Mutating a minibinder against a bacterial DUF3303 protein

The target was a bacterial DUF3303 domain-containing protein.

Target sequence: MDKETQMLTIFFRHDQSKSLDEIQAHLRANGFWRDFPPEGMEIVSWVVMMGIGHVVTLRLPQSRLRELNMIVEKKAWKAFTTEFYPTYDFLPHYQQFHAEAAARD

Starting minibinder sequence: SDEDAPVPEAVVAGMFFRLSKTFARLFNRHLSSDDPEIHRKMSRAFRLLEALHTEAYKSKRLYRRLKRQIIETLRRIAQ

Computed backbone of the complex, before any changes:
Amino acid sequence: MDKETQMLTIFFRHDQSKSLDEIQAHLRANGFWRDFPPEGMEIVSWVVMMGIGHVVTLRLPQSRLRELNMIVEKKAWKAFTTEFYPTYDFLPHYQQFHAEAAARD
Amino acid sequence: SDEDAPVPEAVVAGMFFRLSKTFARLFNRHLSSDDPEIHRKMSRAFRLLEALHTEAYKSKRLYRRLKRQIIETLRRIAQ
Repeated sequence: MDKETQMLTIFFRHDQSKSLDEIQAHLRANGFWRDFPPEGMEIVSWVVMMGIGHVVTLRLPQSRLRELNMIVEKKAWKAFTTEFYPTYDFLPHYQQFHAEAAARD
Repeated sequence: SDEDAPVPEAVVAGMFFRLSKTFARLFNRHLSSDDPEIHRKMSRAFRLLEALHTEAYKSKRLYRRLKRQIIETLRRIAQ
């Protein structure tokens, strides 16, 4: 019973004080690529914003937010600074607004 | 200017932007919480903010109701 899932976007910003080699070594040593995201969470999208870092949108049960945060702290901190943003899918809303605009002269 | 009149897009967008920034700050403050009441309030604020952004333009009455409910919910999260 996963009664309340929601989308969440995490920005993994590169720490400018570290080389790419240092970052990759940290991620490998901590098992980031194995453990993130925890099993049962959906990766909705994963992109790299050149010059910034990784932007990952997940769908997960709200009850597992603390677990996710702890994985991010253990596996990604020191390699990245992180920010979490509640997210919702705007595409259905865009489709409605677009259809309304097309119906006008 | 009656209660059924639409709300200008700029007014809705401005309010949404301000309230969603507050919500995001509170959300990040509570990332480690196990309290089911905090999670319930977060979920409520999330749904109300989406409705504010996407539905509130339809009438002043709806806009004012959603705005009031969001502010109250965010205040309770901040406590």

All structures and binding changes described here were predicted by computer, not measured in the lab.

1. The first step changed the binder's F to W at position 23, in helix 1, where F23 rested against the target's P86. For this binder, the mutation was predicted to hinder binding severely, and it was dropped. The variant could not be placed reliably on the target, so the cause is uncertain, but the larger ring may not have fit beside P86.

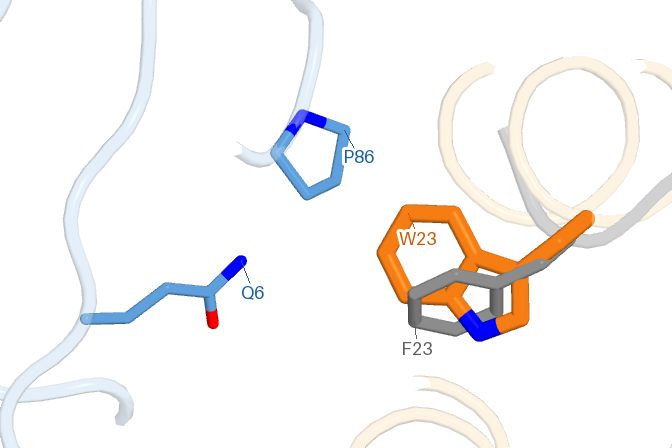
F to W at position 23, with the old side chain in gray, the new one in orange and target residues Q6 and P86 in blue. Dashes in these pictures mark polar contacts in a single prediction; a bond that most other predictions lack is treated as absent in the text.

2. Next came S to A at position 32, in the binder's loop. S32 hydrogen-bonded to the target's N69 and, through its backbone, to R66. With alanine, the binder was expected to grip the target about the same, so serine stayed. The backbone bond survived, while the N69 bond and the contact of binder L31 with target L65 disappeared, suggesting that neither contributed much at this stage.

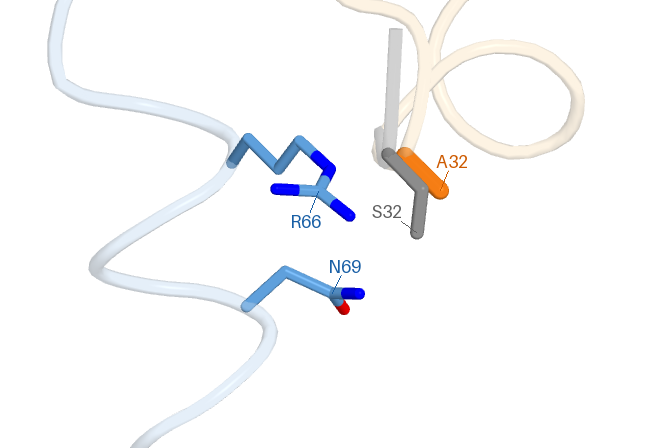
S to A at position 32, with target residues R66 and N69.

3. The neighboring loop residue, which only grazed the target's R66, went from S to Q at position 33. The computed effect on binding was neutral, and the mutation was not kept. Glutamine found no lasting partner on the target, which probably explains the result.

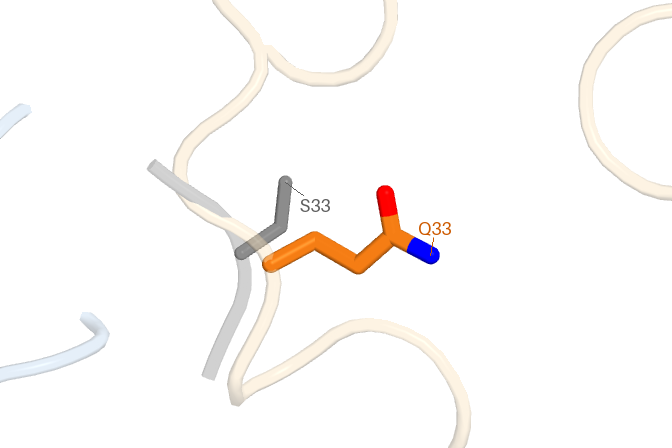
S to Q at position 33, with no target residue near enough to be drawn.

4. In helix 2, S to N at position 43 replaced a serine that hydrogen-bonded to the target's E4. The variant was predicted to bind about as well as the best design so far and was set aside. Asparagine lay against the target's Q62, while binder R47 lost its salt bridge to target E4, so gains and losses may have canceled.

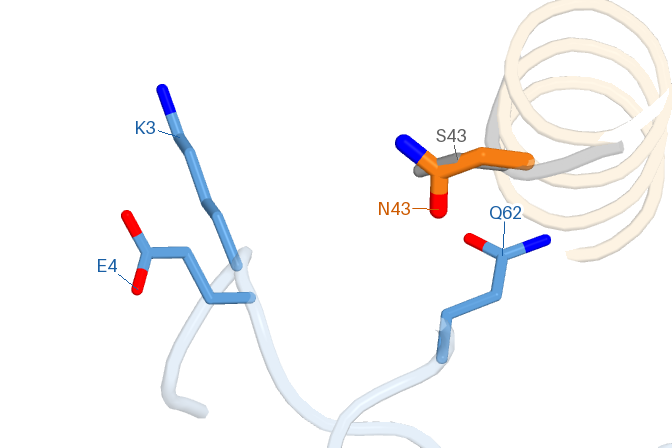
S to N at position 43, with target residues K3, E4 and Q62.

5. D to E at position 34 lengthened a loop residue that formed a salt bridge with the target's R66. For this binder, the mutation was modeled as binding-neutral, and aspartate remained. Glutamate kept the bridge and also leaned on R66, suggesting that either acid could reach this flexible, positive side chain.

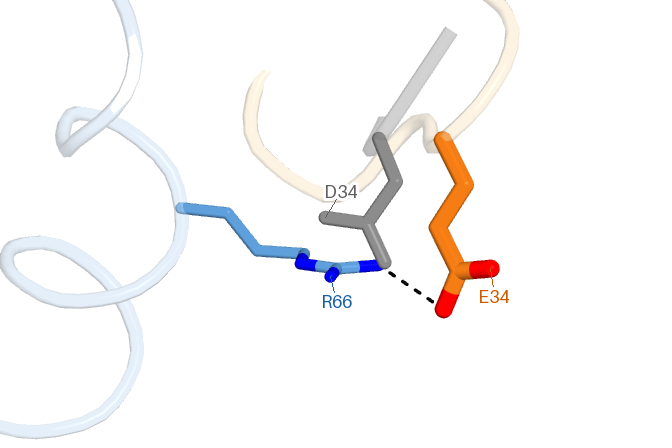
D to E at position 34, with target residue R66.

6. This step paired N to I at position 28 with T to G at position 54. In helix 1, N28 touched the target's F84 and hydrogen-bonded to its backbone, while T54 in helix 2 touched the target's F90 and H93. With both mutations, the binder was predicted to grip worse, and neither was kept. No reliable bound structure emerged. Isoleucine's side chain cannot hydrogen-bond, and glycine tends to loosen helices, so either could have been responsible.

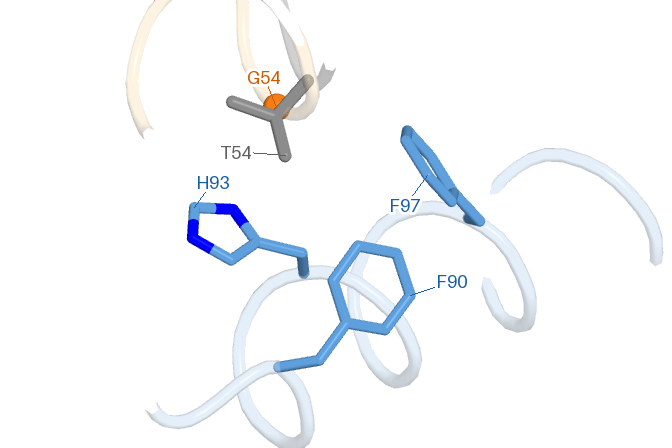
T to G at position 54, with target residues F90, H93 and F97.

7. Helix 2 received H to Q at position 39 and H to L at position 53. H39 only brushed the target's Q62, whereas H53 hydrogen-bonded to the target's Y88 and touched F90. The predicted effect was neutral, and both histidines stayed. Q39 made no stable contact, and L53 still met F90. The backbones of binder F46 and E50 gained hydrogen bonds to Y88, perhaps making up for the one lost.

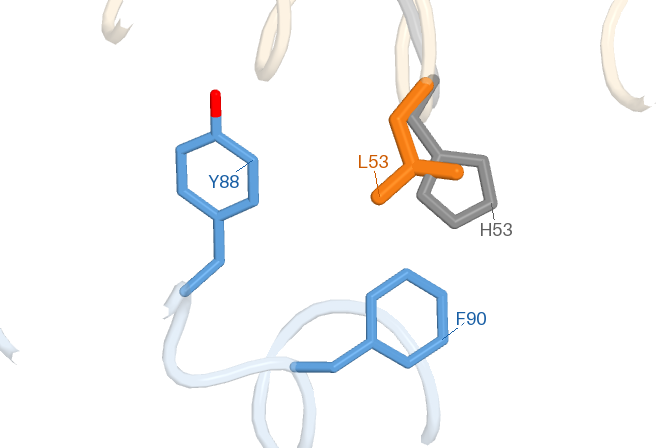
H to L at position 53, with target residues Y88 and F90.

8. S to L at position 43 again replaced the serine bonded to the target's E4. This variant was expected to bind more tightly than the best design so far, and it took that place. Leucine nestled against the target's E4, Q6 and Q62, while binder H39 gained a hydrogen bond to Q62 and contact with target L65. Even polar side chains have carbon-rich stems, and leucine probably covered these better than serine or asparagine had.

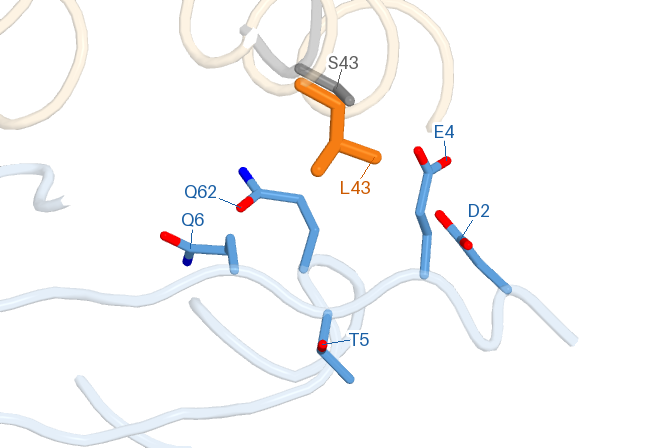
S to L at position 43, with target residues including E4, Q6 and Q62.

9. N to E at position 28 came together with H to Q at position 39. N28 bonded to the backbone of target F84, and H39 now engaged target Q62 and L65. For this binder, the pair was predicted to hinder binding and was discarded. E28 merely skimmed the target's T82, E83 and F84, and Q39 held Q62 only through its own backbone. Either loss could have mattered, and this step could not separate them.

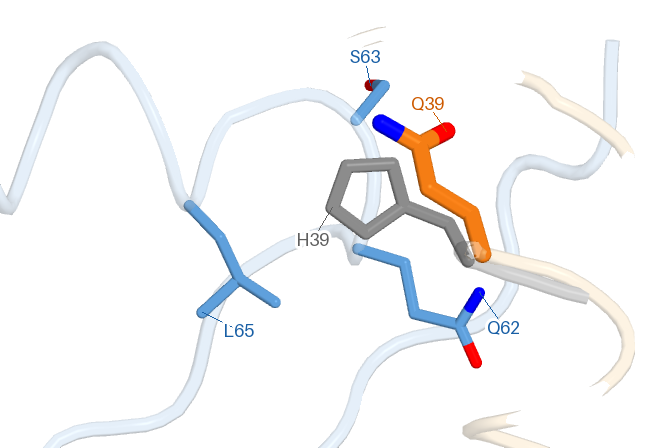
H to Q at position 39, with target residues Q62, S63 and L65.

10. Back in the loop, S to N at position 32 altered the residue bonded to the target's R66 and N69. With asparagine, the binder was computed to grip better, and the mutation was carried forward alongside L43. N32 bonded to the same partners, so the contacts did not explain the gain.

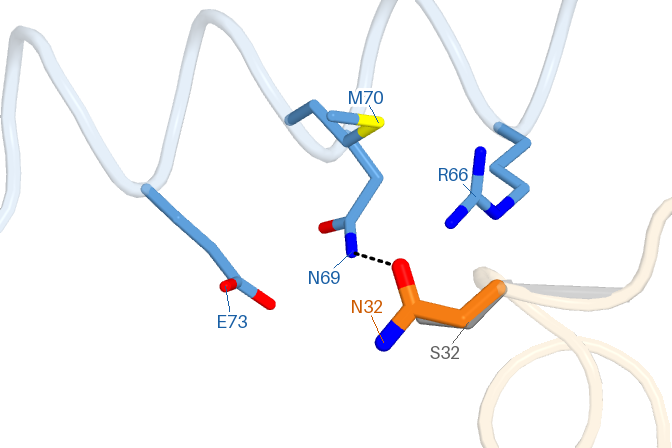
S to N at position 32, with target residues R66, N69, M70 and E73.

11. T to V at position 54 swapped a hydroxyl for a methyl group where the binder met the target's F90 and H93. The modeled effect on binding was neutral, and threonine stayed. Valine kept both contacts, although binder Y57 slipped off target F97. Shape probably counted for more here than the hydroxyl did.

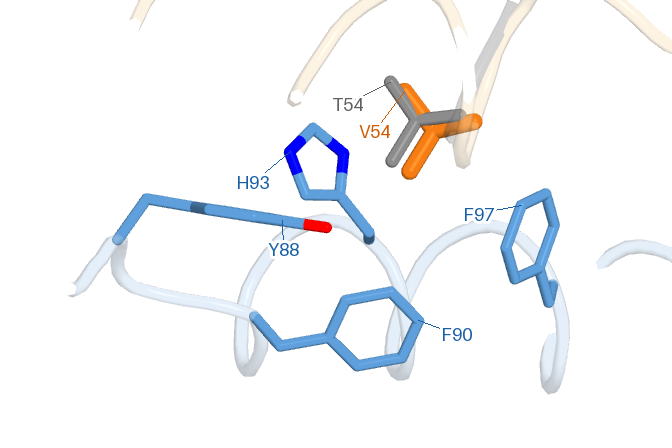
T to V at position 54, with target residues Y88, F90, H93 and F97.

12. This step combined A to T at position 24, in helix 1, with F to S at position 46, in helix 2. Both old residues touched the target's P86, and F46 also touched Q6. The variant was predicted to bind more tightly than the best design so far, and both mutations were kept. T24 reached target Y85 as well as P86, S46 hydrogen-bonded to Q6, and binder F27 gained contact with Q6. Broader packing, a polar partner for the glutamine, or both may have helped, but neither mutation was tried alone.

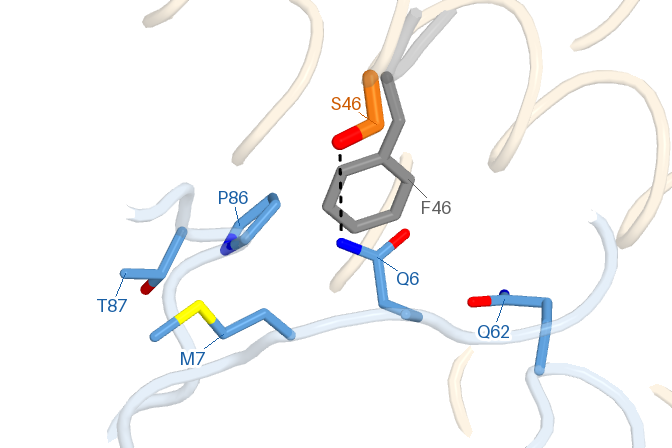
F to S at position 46, with target residues including Q6, P86 and T87.

13. E to R at position 55 reversed the charge of a helix 2 residue with no lasting target contact. For this binder, the mutation was predicted to be binding-neutral and was left out. Arginine found no steady partner either, so the charge there probably mattered little.

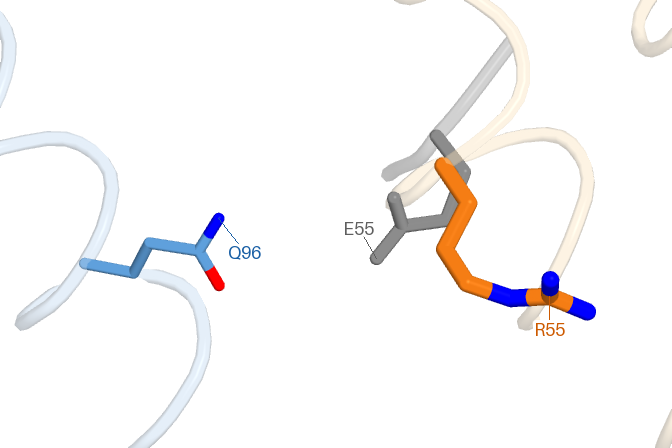
E to R at position 55, with target residue Q96.

14. H to Q at position 39 was then made alone, replacing a histidine that hydrogen-bonded to the target's Q62 and lay against Q62 and L65. With glutamine, the binder was expected to grip worse, so histidine remained. Q39 kept the Q62 interactions but missed L65, pointing to a role for the ring's packing. That could also explain step 7, when H39 had no L65 contact to lose.

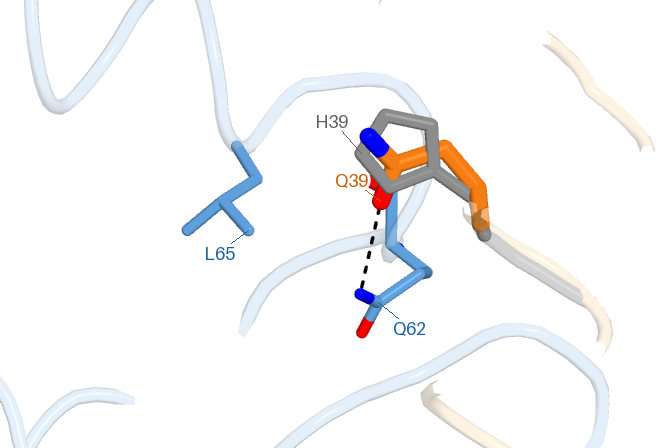
H to Q at position 39, with target residues Q62 and L65.

15. Y to F at position 57 removed the hydroxyl from a helix 2 residue that touched the target's F97 and hydrogen-bonded to E100. The computed effect was neutral, and tyrosine stayed. Phenylalanine still met F97, while the E100 bond and the contact of binder H53 with target F90 were lost. The ring alone was apparently enough.

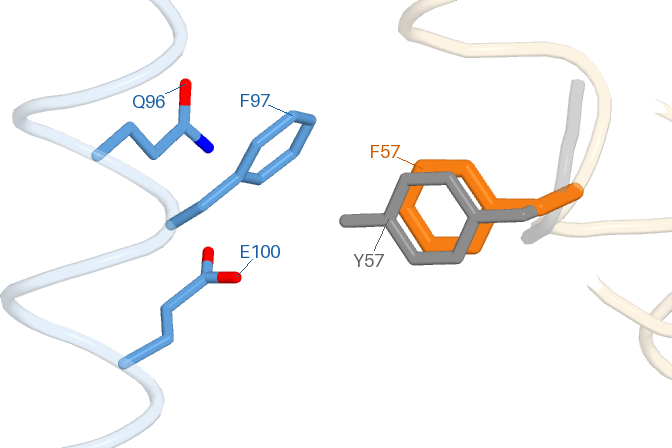
Y to F at position 57, with target residues Q96, F97 and E100.

16. L to E at position 43 replaced the leucine lying across the target's E4, Q6 and Q62. The variant was predicted to bind less tightly than the best design so far and was dropped. Glutamate touched only E4, bringing two negative charges together, and binder R47 lost a hydrogen bond to the backbone of target T5. Repulsion and reduced packing were the likely causes.

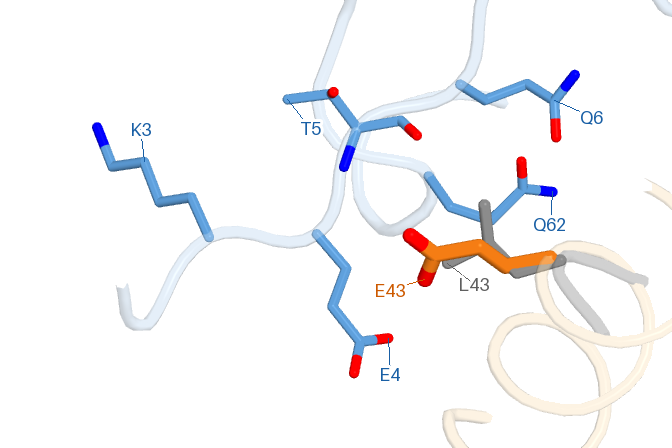
L to E at position 43, with target residues including E4, T5, Q6 and Q62.

17. E to K at position 50 changed a helix 2 residue that rested on the target's Y88 and H93 and hydrogen-bonded to the latter. For this binder, the mutation was computed to hinder binding, and glutamate stayed. Lysine touched both residues but made no such bond. Binder F16 also left Y88, and binder H39 lost its bond to target Q62 and its contact with L65. The acid probably suited H93 better and may have helped seat the helix.

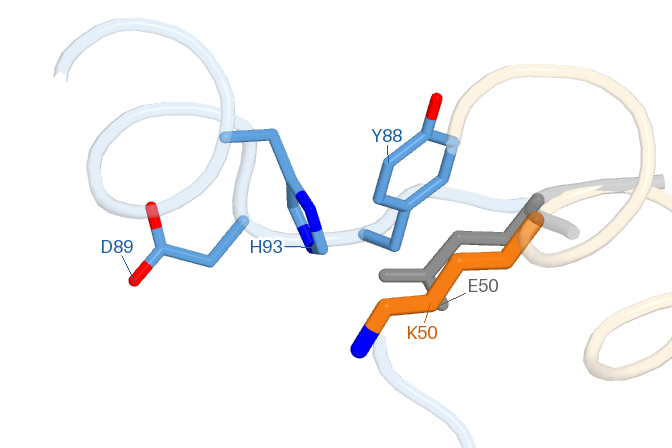
E to K at position 50, with target residues Y88, D89 and H93.

18. L to M at position 31 altered a loop residue tucked against the target's L65, N69 and F84. With methionine, the binder was predicted to grip worse, so leucine was retained. M31 kept N69 and F84 but lost L65. Binder N28 also stopped pressing on F84, and binder L43 drew away from target Q6 and Q62. Branched leucine seemed to fit this largely hydrophobic patch better than flexible methionine.

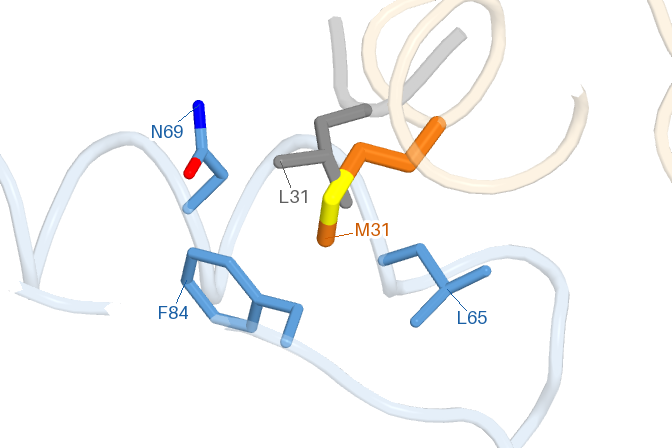
L to M at position 31, with target residues L65, N69 and F84.

The best design overall was the one from step 12, whose predicted binding ranked far above that of the starting design. It carried A to T at position 24, S to N at position 32, S to L at position 43 and F to S at position 46.

Final sequence: SDEDAPVPEAVVAGMFFRLSKTFTRLFNRHLNSDDPEIHRKMLRASRLLEALHTEAYKSKRLYRRLKRQIIETLRRIAQ

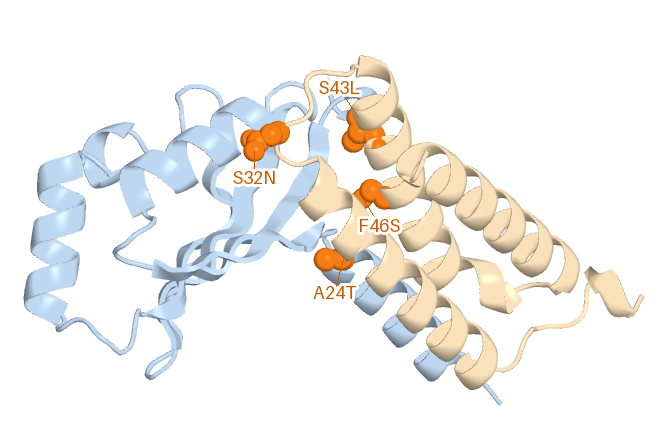
The final complex, with the target in pale blue, the binder in pale orange and side chains that differ from the start as orange spheres.

For this target, the predictions favored closely fitted hydrophobic side chains over its L8, L65, F84 and P86, supplied by the binder's F23, F27 and L31. They also favored leucine at binder position 43 against target E4, Q6 and Q62, histidine at 39 spanning target Q62 and L65, and glutamate at 50 beside target H93. Asparagine was preferred at 32, facing target R66 and N69, while T24 and S46 were favored as a pair. There was more freedom elsewhere on the binder, with either acid serving at 34, threonine or valine at 54, and tyrosine or phenylalanine at 57.

The predictions argued most strongly against tryptophan at binder position 23. They also disfavored methionine at 31, glutamate at 43, lysine at 50, and glutamine at 39 once the histidine there was engaged. Keeping the binder's N28 bonded to the backbone of target F84 looked prudent too, although it was only ever replaced alongside another mutation.